A protein surface made mostly of loops and rich in proline poses an awkward chemical problem. Proline rings are nonpolar and have no backbone NH to donate, yet they sit among carbonyls and charged side chains that are costly to strip of water. Here a nanobody faces such a site on a ricin B lectin domain-containing protein from Rhizoctonia solani.

Target sequence: MSIEQGKYFIKSLGSESLWVGVGPVPPVYPPYPSPLRGVVDQIRDPITVTPVGGDNYTLKIGRTAIGHDEEGIVRLVHYGDQDVKWAIDRGNGEGQFRIKIPNSDKYWTHSGEAFEPIRLEGANGEKTQLWKFESVN

Starting nanobody: EVQLVESGGGLVQAGGSLRLFCAASGFTVDFLMTAWLRQAPGKRREWVALILDDGTIKYADSVKDRFTISRDNAKNTVSLQMNSLKPEDTAIYFCARMDLRGDILWGQGTQVTVSS

Predicted starting complex, target first:
Amino acid sequence: MSIEQGKYFIKSLGSESLWVGVGPVPPVYPPYPSPLRGVVDQIRDPITVTPVGGDNYTLKIGRTAIGHDEEGIVRLVHYGDQDVKWAIDRGNGEGQFRIKIPNSDKYWTHSGEAFEPIRLEGANGEKTQLWKFESVN
Amino acid sequence: EVQLVESGGGLVQAGGSLRLFCAASGFTVDFLMTAWLRQAPGKRREWVALILDDGTIKYADSVKDRFTISRDNAKNTVSLQMNSLKPEDTAIYFCARMDLRGDILWGQGTQVTVSS
Repeated sequence: MSIEQGKYFIKSLGSESLWVGVGPVPPVYPPYPSPLRGVVDQIRDPITVTPVGGDNYTLKIGRTAIGHDEEGIVRLVHYGDQDVKWAIDRGNGEGQFRIKIPNSDKYWTHSGEAFEPIRLEGANGEKTQLWKFESVN
Repeated sequence: EVQLVESGGGLVQAGGSLRLFCAASGFTVDFLMTAWLRQAPGKRREWVALILDDGTIKYADSVKDRFTISRDNAKNTVSLQMNSLKPEDTAIYFCARMDLRGDILWGQGTQVTVSS
């Protein structure tokens, strides 16, 4: 089942109550490529999910694309390729998804500790790589 | 190098109060966020309260109306006033601060024990 275009809050299943967000944004120029983190629900960010063919999507916070760096941290992308694609496929249970670099074994992984960055890691079969998408109404 | 130090923990009877402090050592550094988190025995660390650099304050539902976070910029400290304490509030309390680069600094934690 594919994800319809829209805005979502994305919840980590590897933690008790952490969501995807960047937290406060540093007031610097040029813009800091803030990591995406597991944050508390009160500061979670709505994420615009746009299907772009097959199981591939673009993900944005506001108008800023979500991509990654060479060290495997999921980050906002202010410069360079603004069309970064993510593959989103089913996890093991209903409404559970995994997010990865297309055609790779590099999955969004969160440690379960508040404010830690989301990192790209190989498939581990753990809840640390499972996510739920809740529509923003 | 900036280091965070928590203080003010201790043993208190249910219904009592404690005030925790989080101080930064070294030169004064601006922070985007300060949060209090706690870890009860055998449980994962959970957030309790946060204050953003713009003054926005948020609390976990379990402590709302009992705990108050506040900041003293002159002393570069953040405190957590904990009233109407319950045995369920027993935990090691940590402060965490996000610096201007988005990095998180953690304190060592201070023990709070609430006896019935």

All structures and binding outcomes here are computed, and none has been checked by experiment. Numbering runs sequentially along each chain and follows no antibody scheme.

## Design 1: K58F

The binder's K58, in CDR2, lies against target Q42. K58F is expected to improve binding greatly. The phenyl ring keeps that contact and also reaches target I43, so it probably offers this patch more useful nonpolar surface than a flexible, charged lysine does. F58 is carried forward.

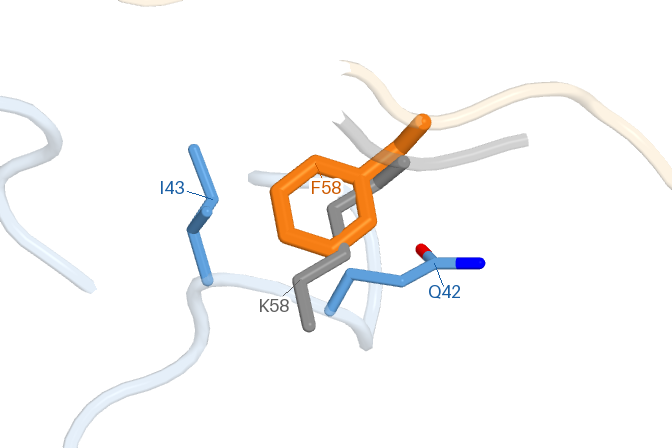
K58F beside target Q42 and I43, with the old side chain in gray, the new one in orange and target residues in blue. Only one of the repeated predictions is pictured each time, with dashes for its possible hydrogen bonds; a bond that most other predictions lack is treated as absent in the text.

## Design 2: L32R

In CDR1, the binder's L32 rests on target P24 and P26. When L32R is introduced into the best design so far, predicted binding declines sharply. The arginine touches target P24 and P27 and hydrogen bonds to the V25 backbone, while binder R101 gains contact with target Y32. In this arrangement, the new bond may not repay the cost of placing a charge among prolines. The substitution is set aside.

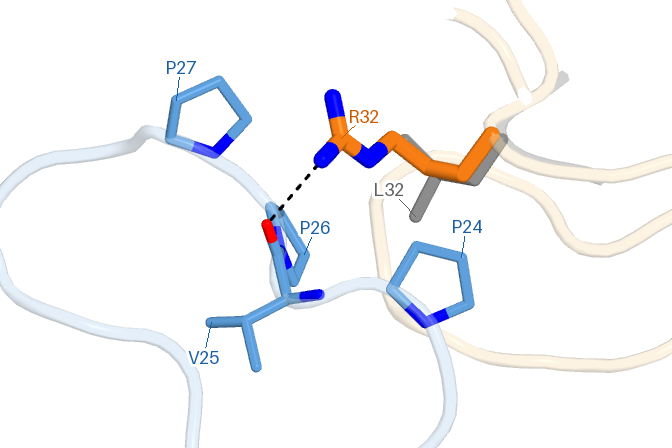
L32R with target P24, V25, P26 and P27.

## Design 3: M33F and M98E

Binder M33, in CDR1, contacts target P24 and F115, and binder M98, in CDR3, contacts target P24 and R37. Together, M33F and M98E are expected to lower affinity considerably. F33 keeps the same partners and binder L52 picks up target I43, but E98 only grazes target V22, P24 and R37. A likely cost is trading methionine's packing for a carboxylate that forms no salt bridge, though the pair does not isolate it. Neither is kept.

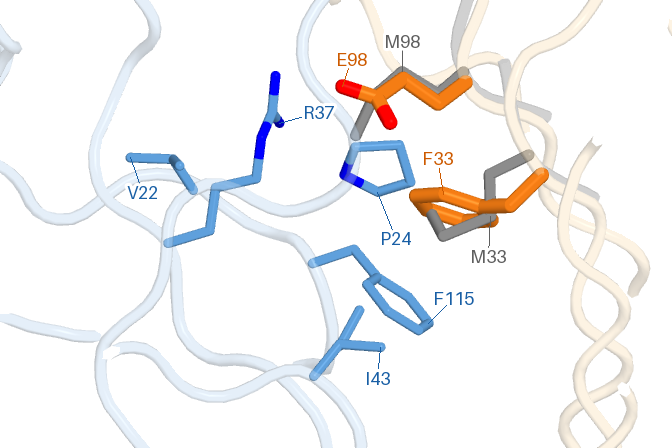
M33F and M98E among target V22, P24, R37, I43 and F115.

## Design 4: L100R

The binder's L100, in CDR3, just brushes target P26. Under L100R, predicted binding is worse. The arginine does settle against target P27, but a proline ring offers nothing to compensate its charge, which may explain the loss. Leucine stays.

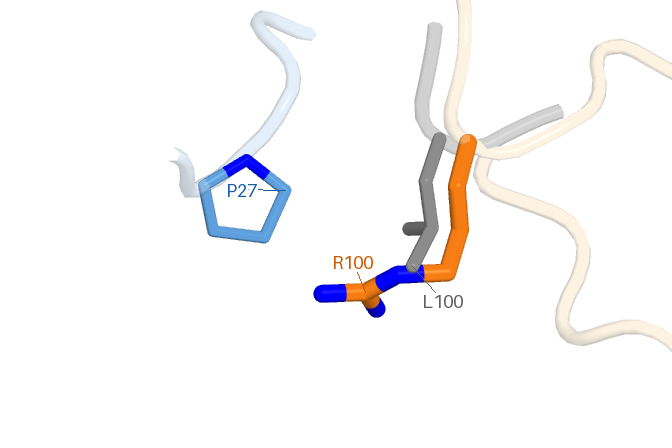
L100R next to target P27.

## Design 5: L32H, L50V and D103L

Binder L32 sits on target P24 and P26, L50 in CDR2 meets target I43, and D103 in CDR3 has a glancing contact with target R37. The L32H, L50V, D103L variant is one to drop, as it is predicted to bind far worse. The binder cannot be placed reliably on the target, so there are no new contacts to interpret and no single substitution to blame.

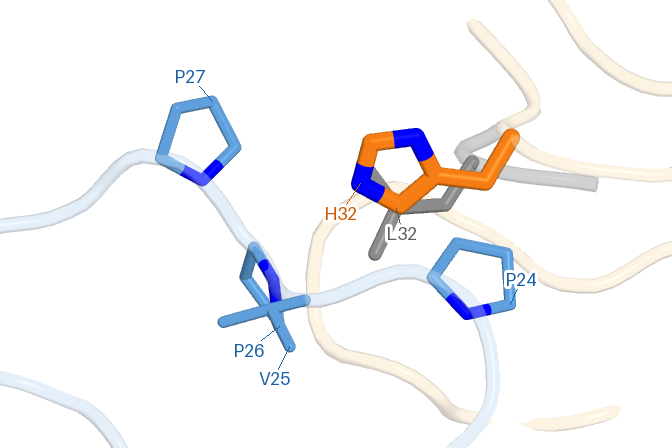
L32H with target P24, V25, P26 and P27.

## Design 6: L52K, L100F and R101V

Binder L52, in CDR2, skims target P24 and I43, and L100 skims target P26. The backbone of binder R101 hydrogen bonds to target Y32. If L52K, L100F and R101V are introduced, binding is predicted to weaken greatly.

F100 lies against target P27 and V28, and V101 preserves the backbone bond. However, K52 finds no stable partner and binder L50 loses target I43. Thinner nonpolar packing by CDR2 is a plausible cause, although the effects cannot be separated. All three are discarded.

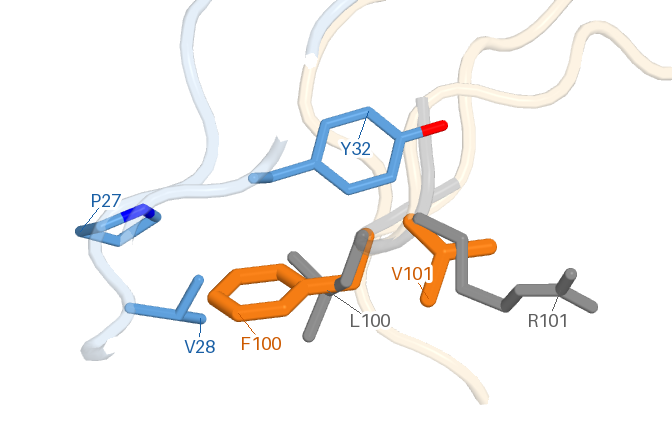
L100F and R101V with target P27, V28 and Y32.

## Design 7: V29E, L32R and D103N

Binder V29, in CDR1, makes no lasting target contact, L32 rests on target P24 and P26, and D103 grazes target R37. The combination of V29E, L32R and D103N is expected to improve binding, and all three are carried forward.

R32 now hydrogen bonds to target S34 and the backbones of V22 and P24 while covering P24 and P26. E29 has no steady partner, and N103 only brushes target P35 and R37. Elsewhere, binder M33 shifts from target P24 to I43, binder L37 replaces A35 against target F115, and binder R44 meets target G112. Binder R45 loses its salt bridge to target E113.

Since L32R alone is predicted to hurt, context evidently matters. The accompanying substitutions may let arginine satisfy its hydrogen bond donors more fully, but their own contacts do not show how.

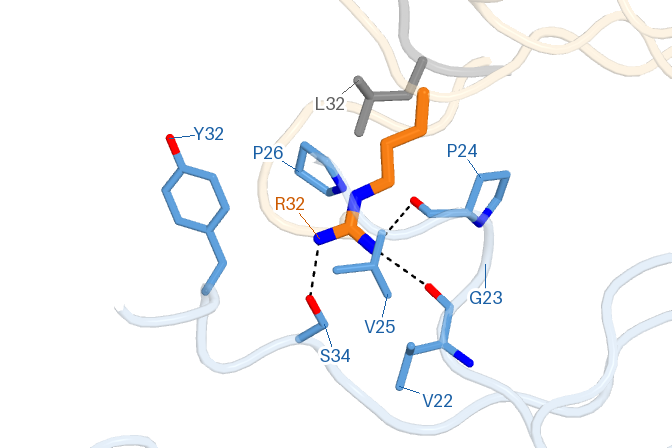
L32R with target V22 through P26, Y32 and S34.

## Design 8: L52V and G102T

In the best design so far, binder L52 leans on target P24, and the backbone of G102, in CDR3, hydrogen bonds to target R37. When L52V and G102T are introduced, modelled binding declines steeply.

V52 still reaches target P24, but T102 loses the hydrogen bond and only skims target P35 and R37. Binder R32 also lets go of target P24 and S34, despite some packing gains elsewhere. A branched side chain may disturb a close backbone approach that glycine allows, though L52V could contribute. Neither is kept.

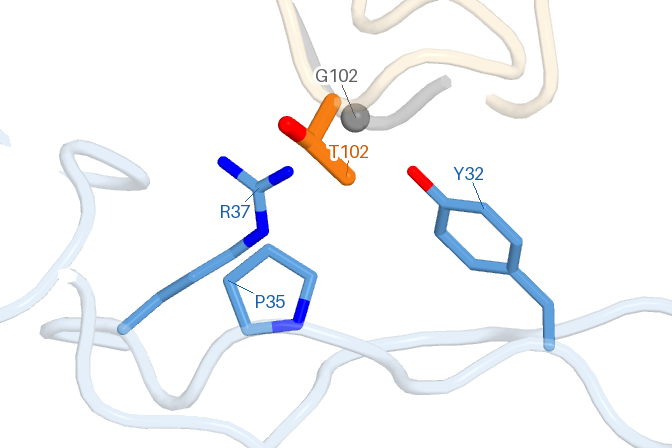
G102T near target Y32, P35 and R37, with the old binder laid onto the new pose.

## Design 9: M33F and D53Y

Binder M33 now touches target I43 and F115, while D53, in CDR2, has no consistent partner. M33F and D53Y in the binder are expected to raise affinity, and both are carried forward.

F33 retains methionine's partners, and Y53 spreads along target P24, V25, P26 and P27. Binder A35 regains target F115, while R32 gains target V25 but gives up P26 and its bond to P24. Aromatic rings stack well on prolines, which makes Y53 an appealing explanation, but the gain belongs to the pair.

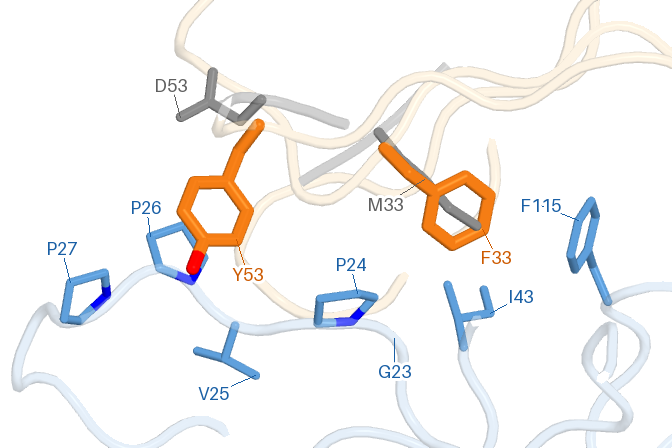
M33F and D53Y with target G23 through P27, I43 and F115.

## Design 10: Y53F and A96F

Binder Y53 covers target P24 through P27, and A96, in CDR3, hardly reaches target F115. Under Y53F and A96F, predicted binding is essentially unaffected.

F53 covers the same stretch, F96 meets target F115, and binder D30 gains a hydrogen bond to target Y29. Against that, binder A35 loses target F115 and binder M98 loses target V22 and G23. The gains and losses may simply cancel, and the pair is not adopted.

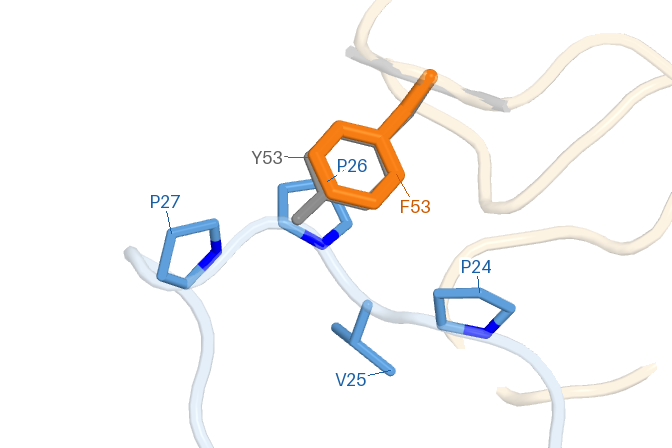
Y53F along target P24, V25, P26 and P27.

## Design 11: I104W

The binder's I104, in CDR3, fits against target R37 and F115. The I104W variant is predicted to bind much worse and is dropped. Tryptophan touches target F115 and hydrogen bonds to its backbone, but no longer packs against R37. Binder A35 loses target F115, and binder M98 loses target V22 and G23, suggesting that the bulky indole displaces neighbouring contacts.

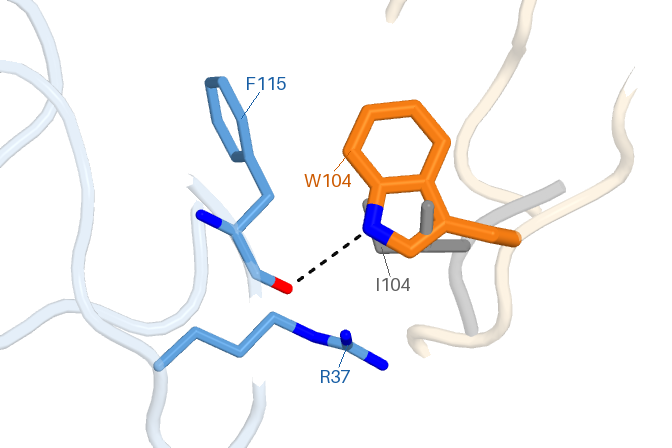
I104W with target R37 and F115.

## Design 12: Y53F

Here Y53F comes alone, removing the hydroxyl from the binder ring that lies along target P24 through P27. If it is introduced, binding is predicted to stay about the same. Phenylalanine keeps all those contacts, which implies that the ring does the work and the hydroxyl is dispensable. Y53 remains.

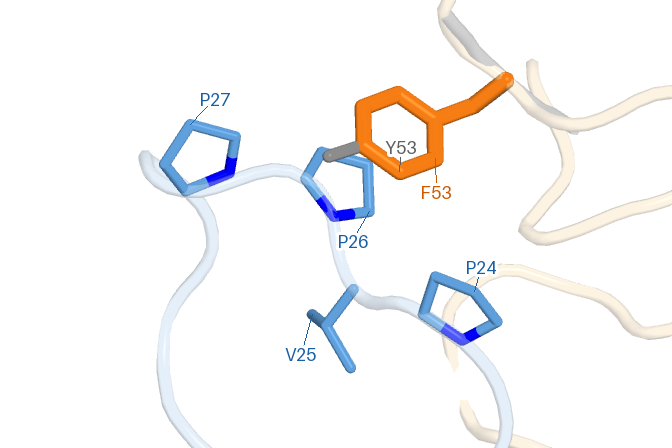
Y53F beside target P24 through P27.

## Design 13: M98T

Binder M98 now lies against target V22 and G23. M98T is expected to weaken binding severely. Threonine manages only a faint contact with target R37, and binder R32 loses its packing against target P24. The position seems to need a long, nonpolar side chain, which would also fit the result with glutamate in design 3. Methionine stays.

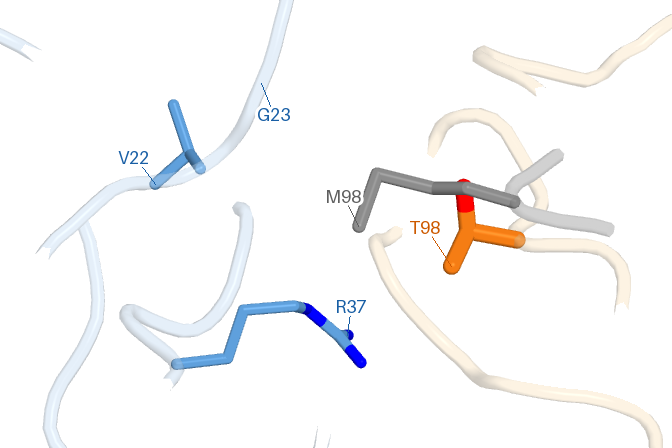
M98T with target V22, G23 and R37.

## Design 14: F33L

Binder F33 touches target I43 and F115. When F33L is introduced, predicted binding holds roughly steady. Leucine keeps only target F115, but binder L50 and M98 now also reach that ring. Aromaticity therefore appears unnecessary at position 33, perhaps because nearby nonpolar side chains can compensate. F33 is retained.

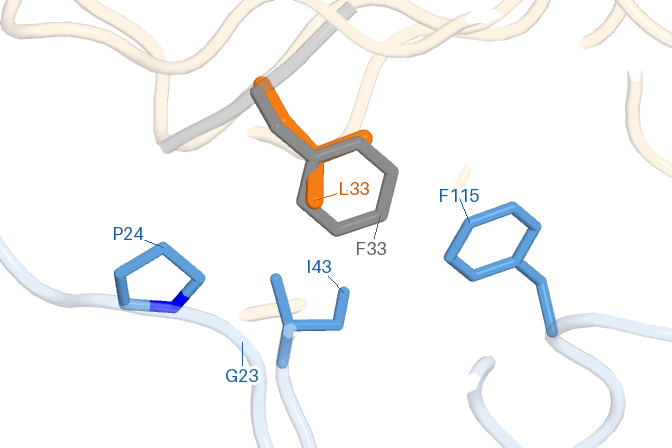
F33L with target G23, P24, I43 and F115.

## Design 15: F58G

Binder F58 rests on target Q42. F58G in the binder is expected to lower affinity. Glycine makes no steady target contact, so the missing ring surface is the likely cause, possibly along with extra backbone flexibility. This agrees with design 1, and F58 stays.

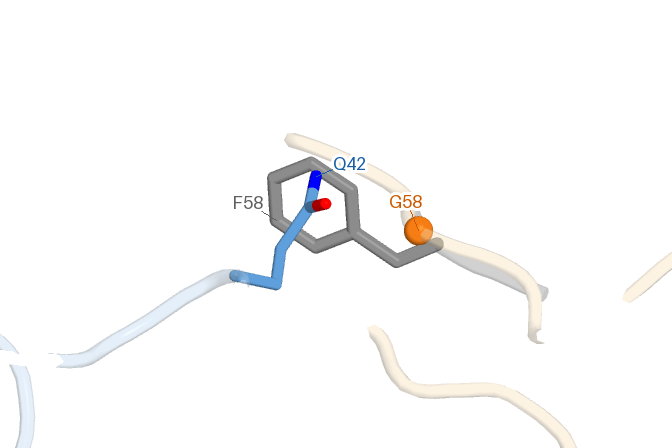
F58G next to target Q42.

## Design 16: R32L

Binder R32 hydrogen bonds to target S34 and the V22 backbone, and lies against target P24 and V25. Under R32L, which restores the starting residue, predicted binding is far worse.

Leucine returns to target P24 and P26, but its side chain cannot form hydrogen bonds. Binder R44 also loses its packing on target G112 and E113 and its salt bridge to E113. Some starting contacts reappear, apparently without making up the difference. The interface seems to have come to depend on R32, which is kept.

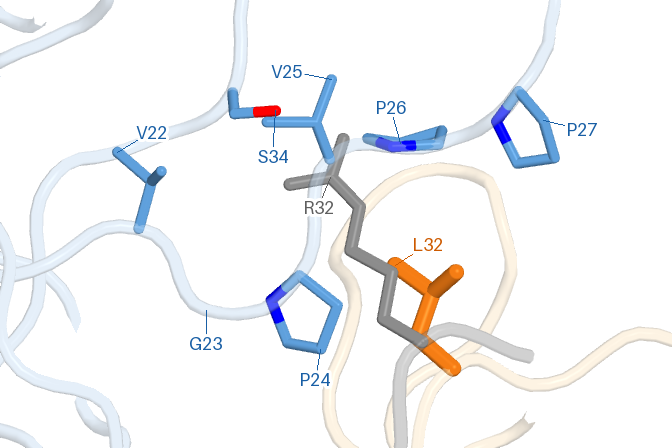
R32L with target V22 through P27 and S34.

## What this target wants

The best overall is design 9, which carries V29E, L32R, M33F, D53Y, K58F and D103N. Its interface is modelled with confidence, and it is predicted to bind far better than the start.

Final sequence: EVQLVESGGGLVQAGGSLRLFCAASGFTEDFRFTAWLRQAPGKRREWVALILYDGTIFYADSVKDRFTISRDNAKNTVSLQMNSLKPEDTAIYFCARMDLRGNILWGQGTQVTVSS

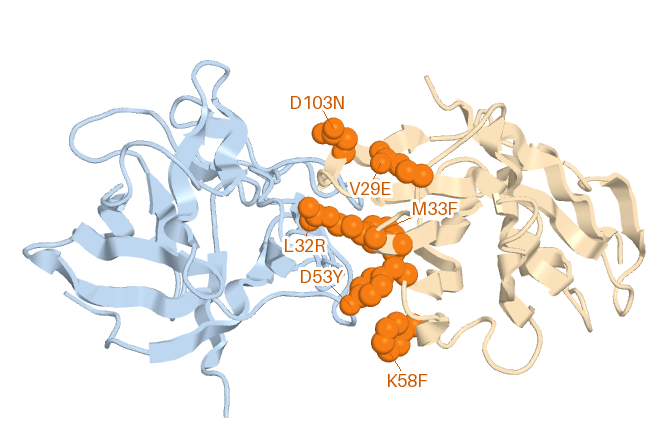
The whole final complex, with the target in pale blue, the binder in pale orange and side chains that differ from the start as orange spheres.

At the target's proline-rich loop, the predictions favor an aromatic ring at binder position 53, either tyrosine or phenylalanine, and a long nonpolar side chain such as methionine at 98. They also favor arginine at 32, bonded to target S34 and the loop backbone, though only in designs that also carry E29 and N103.

Around target V40, Q42 and I43, the favored binder surface is hydrophobic, with F58 alongside W47 and L50. Target F115 is surrounded by binder A35, L37, I104, W106 and position 33, where phenylalanine or leucine serves. Binder G102 supplies a backbone bond to target R37, and framework R44 pairs with target E113.

The predictions argue against tryptophan at binder position 104, threonine at 98, arginine at 100 and glycine at 58. Less directly, because they come with other substitutions, charges at 52 or 98 and a side chain at 102 also look worth avoiding.